# A nanobody against DNA-3-methyladenine glycosylase II

Our target was DNA-3-methyladenine glycosylase II, a bacterial enzyme that removes alkylated bases from DNA. The site combined its N-terminus, nearby loops and several helices.

Target sequence: MTEQNFPLYEEAVSVLKRRDKKLAWLIERVGPLSHTDLKDDFRFFIEQVIGQMLSIQAADVMTGRLSDLCRGEMTAGAICSLSVYELKKTGISLRKAECIREIAFMVETGSLDFGKLKELSDAEIIKSLTAIKGIGNWTAKMYLYKINRPDVLPYEDATFLAAYKWLYRTRNVKPEAVKRRCRKWSPYSSVAAMYLYAAFDRKLIATESPKLKDL

Starting nanobody: EVQLVESGGGVVQPGGSLRLSCAASGFTVRDNAMYWYRQAAGIERELIASISSDGSTKYVDSVKGRFTISRDNSENTMYLQMNSLRAEDTGLYYCAAWVRSPGSPLWLSYLYWGQGTLVTVSS

Binding was never measured, and every structure and outcome here was computed. Numbering runs sequentially along each chain, not by an antibody scheme. Each design was compared with the working design, the best up to that point.

## The CDR3 contacts and their neighbours

The first design combined L108V, S109L and Y110N in the nanobody's CDR3. L108 had touched target M194, and S109 had shared a backbone hydrogen bond with target S34. Y110 had lain against target V30, L33, A198 and R202 while hydrogen-bonding to D201. The combination was predicted to impair binding and gave no reliable pose. Losing the aromatic ring was a plausible cause, but the three effects could not be separated.

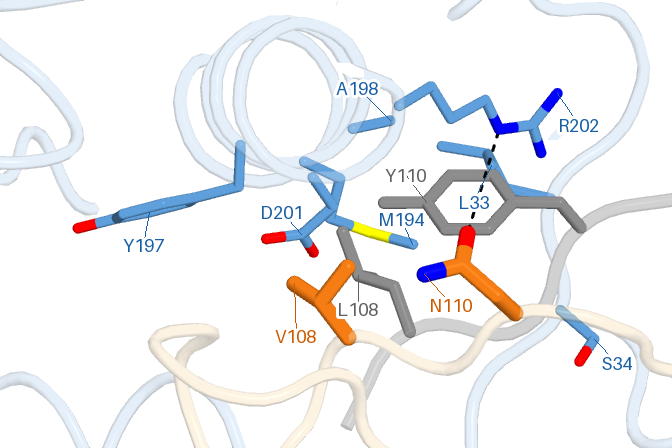
Y110N and L108V near target L33, M194 and D201, with old side chains gray, new ones orange and target residues blue. Each close-up shows one of several predicted models, with close polar atoms joined by dashes; some don't hold up in repeat predictions, and the text doesn't count them.

In CDR1, Y35N replaced a tyrosine that rested on target M1. Predicted binding was about the same, so the tyrosine stayed. The asparagine had no consistent partner, while binder A33 reached target E3 and binder L106 reached target M194. Apparently the M1 contact was minor or could be compensated.

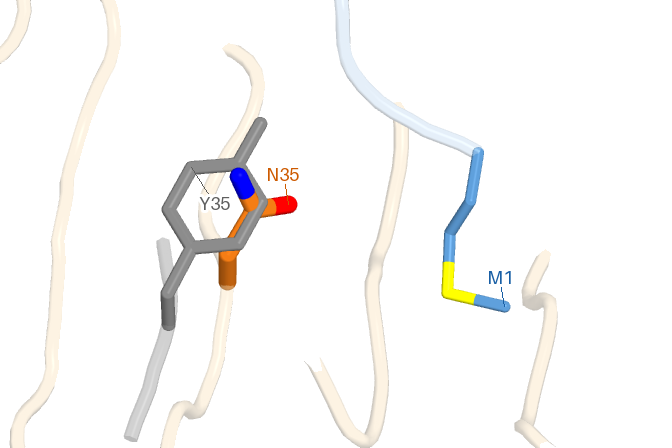
Y35N beside target M1.

Back in CDR3, W98T exchanged a tryptophan spanning target T2, P32, L33 and S34. This design was inferior by the score and could not be placed with confidence. Threonine was probably too small to cover that stretch of loop.

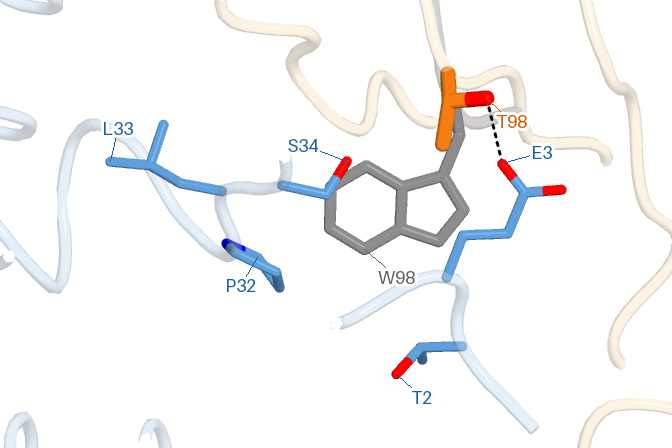
W98T near target T2, P32, L33 and S34.

Next came S50T, S104G and L108V together. S50, in CDR2, had grazed target M1, S104 had hydrogen-bonded to target D201, and L108 had met target M194. The design was predicted to bind more weakly, and its pose was uncertain. Glycine may have loosened the loop, or valine may have fallen short of M194, but none of these changes was tested alone.

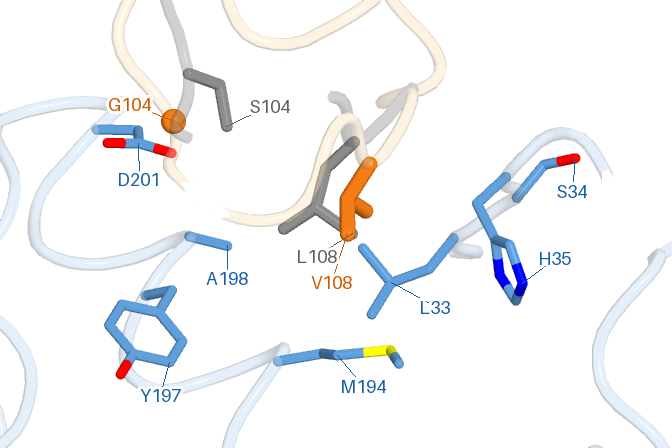
L108V and S104G near target M194, Y197 and D201.

## Between target L33 and D201

Y110F removed only the hydroxyl from the binder tyrosine that lay between target L33 and A198 and bonded to D201. The change was predicted to impair binding, and no dependable pose emerged. Since the ring remained, the lost hydrogen bond was the likely cause.

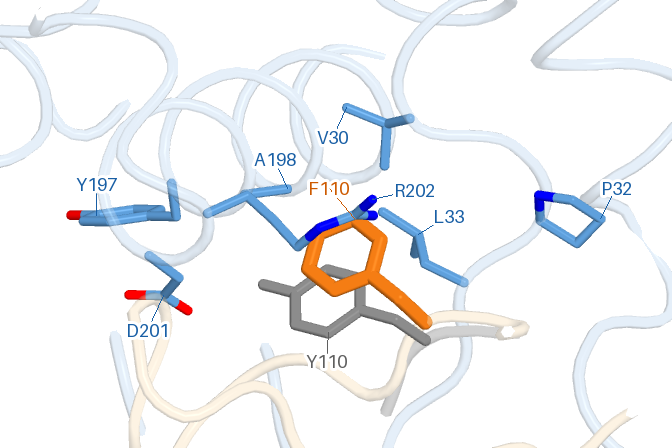
Y110F laid onto the earlier design's pose, near target L33, A198 and D201.

Y110E put glutamate in place of the same tyrosine, with its ring contacts and its bond to target D201. The result was inferior by the score, again without a trustworthy pose. A carboxylate would presumably suit neither the nonpolar neighbours nor the acidic D201. The starting nanobody remained the working design.

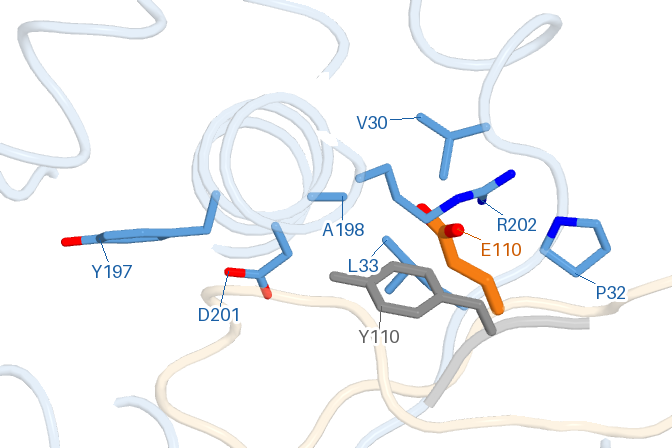
Y110E laid onto the earlier design's pose, near target L33, D201 and R202.

## From target W138 to the S34 loop

P105R changed a CDR3 proline whose only partner was target W138. It was predicted to improve binding and entered the working design. Arginine kept W138, reached target T159 and Y197, and formed a salt bridge with D157. Binder L106 and W107 also gained contacts with target M194 and M142, respectively. Longer reach, charge or a freer backbone could each have contributed.

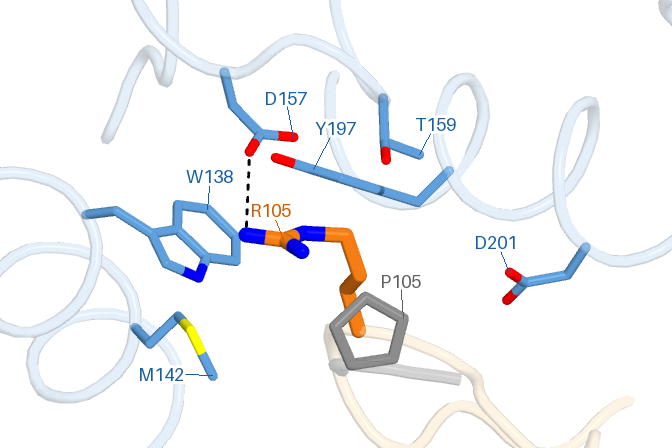
P105R among target W138, D157, T159 and Y197.

S109K replaced the serine whose backbone paired with target S34. The design was about level by the score and was not kept. Lysine preserved the backbone bond, leaned on S34 and made a salt bridge with target E3. Such a charge pair, if exposed to water, may have been worth little.

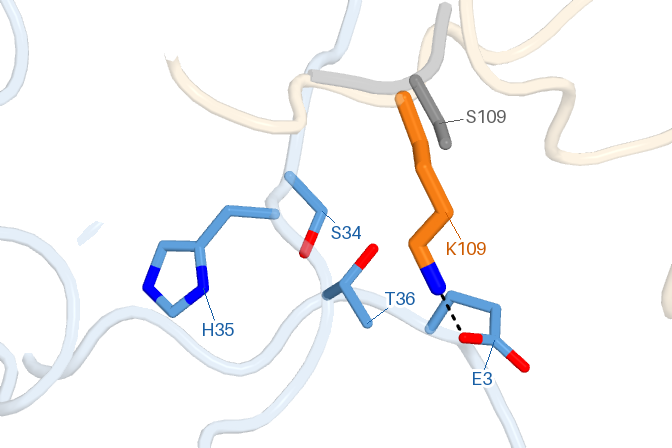
S109K near target E3 and S34.

Another design joined S101M, S109I and L111T. S101 had touched target D201, S109 had paired with target S34, and L111 had brushed target V30 and P32. It was predicted to bind more weakly and had no convincing placement. Greasy methionine beside an acid, or branching next to the paired backbone, might have been responsible, though no single change could be blamed.

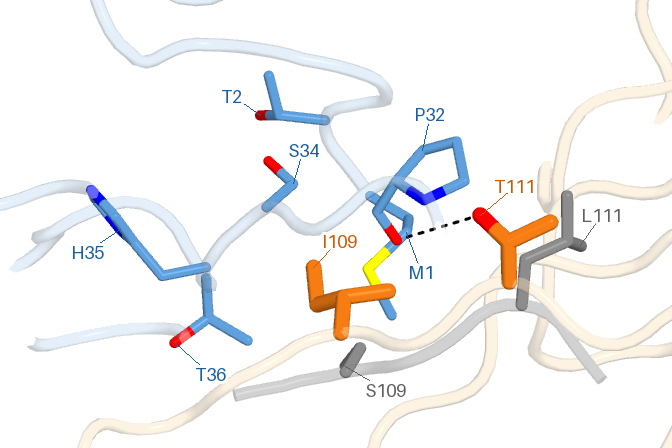
S109I and L111T near target P32, S34 and H35.

W98N returned to the tryptophan that covered target T2, P32, L33 and S34 and now also hydrogen-bonded to T2. The design was far inferior by the score, with its pose unresolved. Like threonine, asparagine could offer hydrogen bonds but no broad flat face, suggesting that the ring's surface was what mattered.

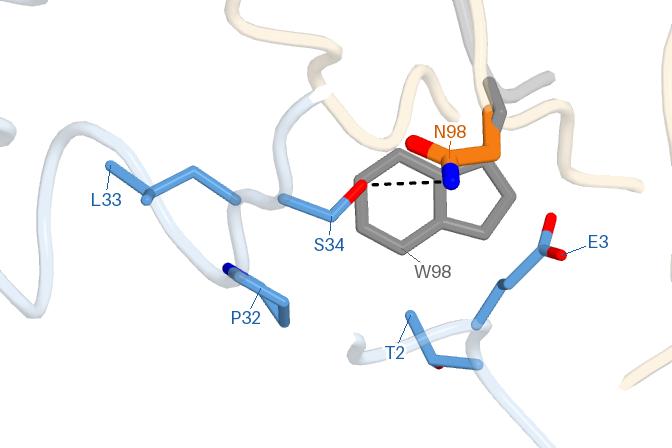
W98N near target T2, P32, L33 and S34.

## Along the helix from target W138 to K146

W107Y swapped a CDR3 tryptophan lying against target F44, Q48, M142 and K146. Predicted binding hardly moved, and tryptophan was retained. Tyrosine only skimmed target S34, H35, T36 and K146, so close packing here appeared dispensable, at least with an aromatic replacement.

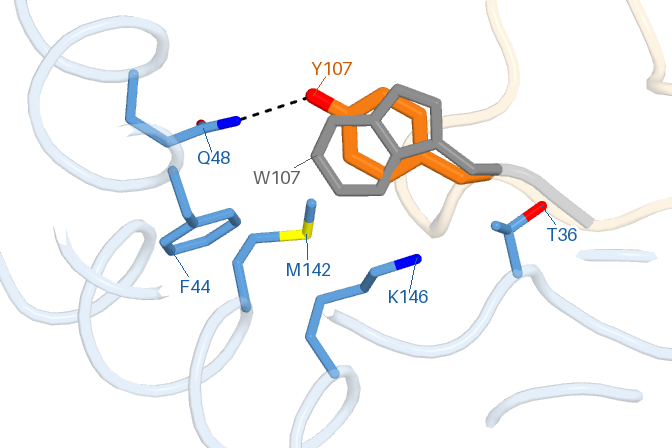
W107Y near target F44, Q48, M142 and K146.

R105I replaced the arginine that bridged to target D157 and touched W138, T159 and Y197. The two designs were comparable by the score, and arginine stayed. Isoleucine lost the salt bridge but kept the other partners, while binder L108 gained target Y197 and A198. This suggested that arginine's advantage over proline owed more to packing than to charge.

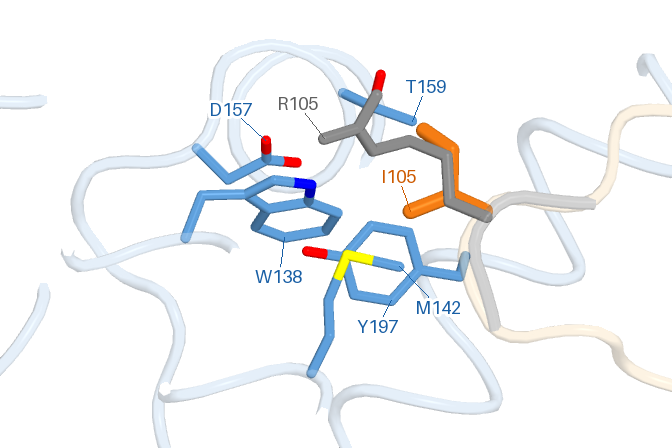
R105I among target W138, D157, T159 and Y197.

## Around target D201, R202 and S34

T28S, S101P and S109A arrived together. T28, in CDR1, had no regular target partner, S101 had rested on target D201, and S109 had held the backbone bond to target S34. The design was predicted to bind more tightly, and all three changes were carried forward. S28 still had no partner, P101 only grazed D201, and A109 kept the backbone bond. These contacts did not explain the gain, although proline may have stiffened CDR3 in a useful shape.

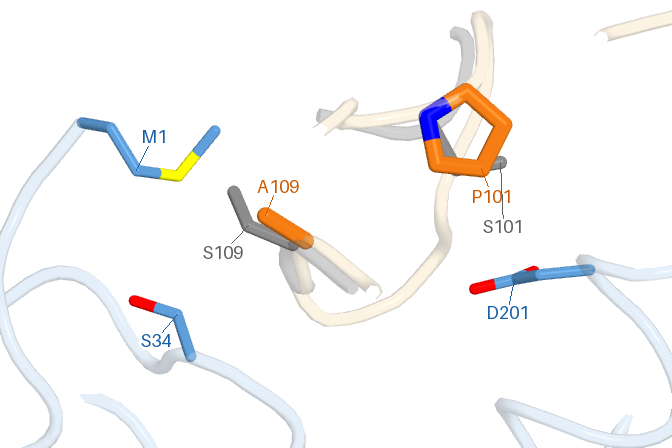
S109A and S101P near target S34 and D201.

Y112R changed a CDR3 tyrosine that lay against target R202. It was predicted to impair binding severely and was dropped. The new arginine found no stable partner. Binder L108 traded target H35 for Y197 and A198, and binder A109 settled against target S34. The likely costs were lost ring packing and repulsion between two arginines.

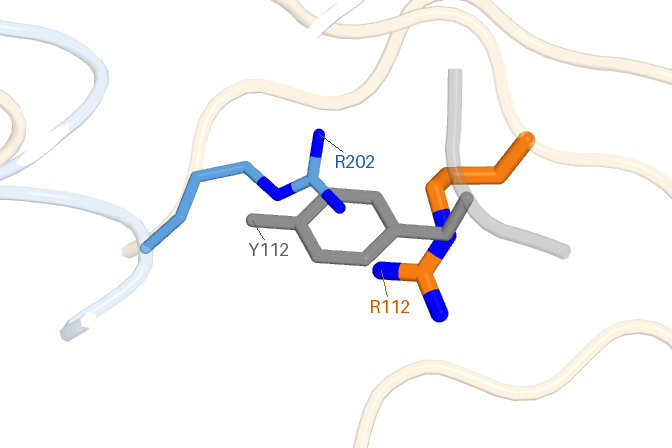
Y112R beside target R202.

A109K put lysine in place of the alanine whose backbone bonded to target S34. It was superior by the score and became the working design. The backbone bond persisted, with no salt bridge to target E3 this time. At target D201, binder P101 gained packing, S104 exchanged its hydrogen bond for packing, and R105 added a backbone hydrogen bond. Binder L106 lost target Y145 and M194. Because lysine had earlier tied with serine, its benefit may have depended on the intervening changes, perhaps through a shift of the whole loop.

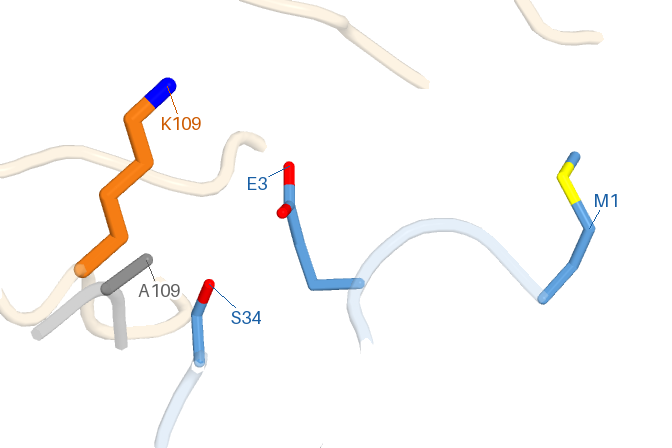
A109K near target M1, E3 and S34.

## The interface as a whole

The best design overall carried T28S, S101P, P105R and S109K. It was predicted to bind far more tightly than the start, although confidence in its modelled interface was only moderate.

Final nanobody: EVQLVESGGGVVQPGGSLRLSCAASGFSVRDNAMYWYRQAAGIERELIASISSDGSTKYVDSVKGRFTISRDNSENTMYLQMNSLRAEDTGLYYCAAWVRPPGSRLWLKYLYWGQGTLVTVSS

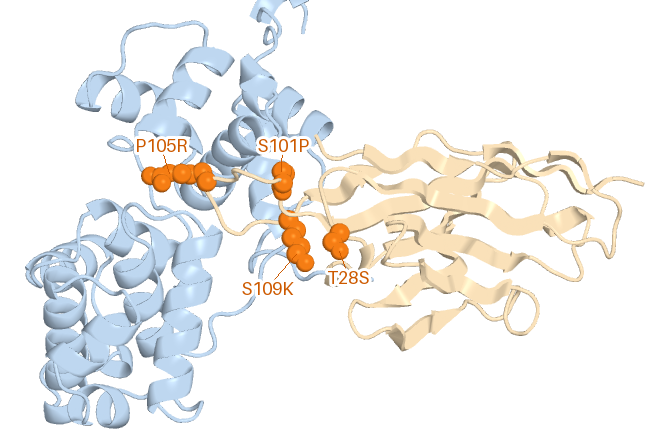
The final complex, with the target pale blue, the binder pale orange and side chains that differ from the start as orange spheres.

So what did this target want? The predictions favored an interface carried by CDR3, with aromatic residues at its key positions: W98 across the target's P32 to S34 loop, Y110 offering its hydroxyl to target D201, and Y112 against target R202. At binder position 105 they favored a side chain able to reach target W138, T159 and Y197, whether arginine or isoleucine. At binder position 109, serine, alanine and lysine all preserved the backbone bond to target S34, with lysine preferred over alanine in the final setting. Binder positions 35 and 107 tolerated the replacements tried. The predictions argued against small polar residues at 98, a missing hydroxyl or an acid at 110, and arginine at 112.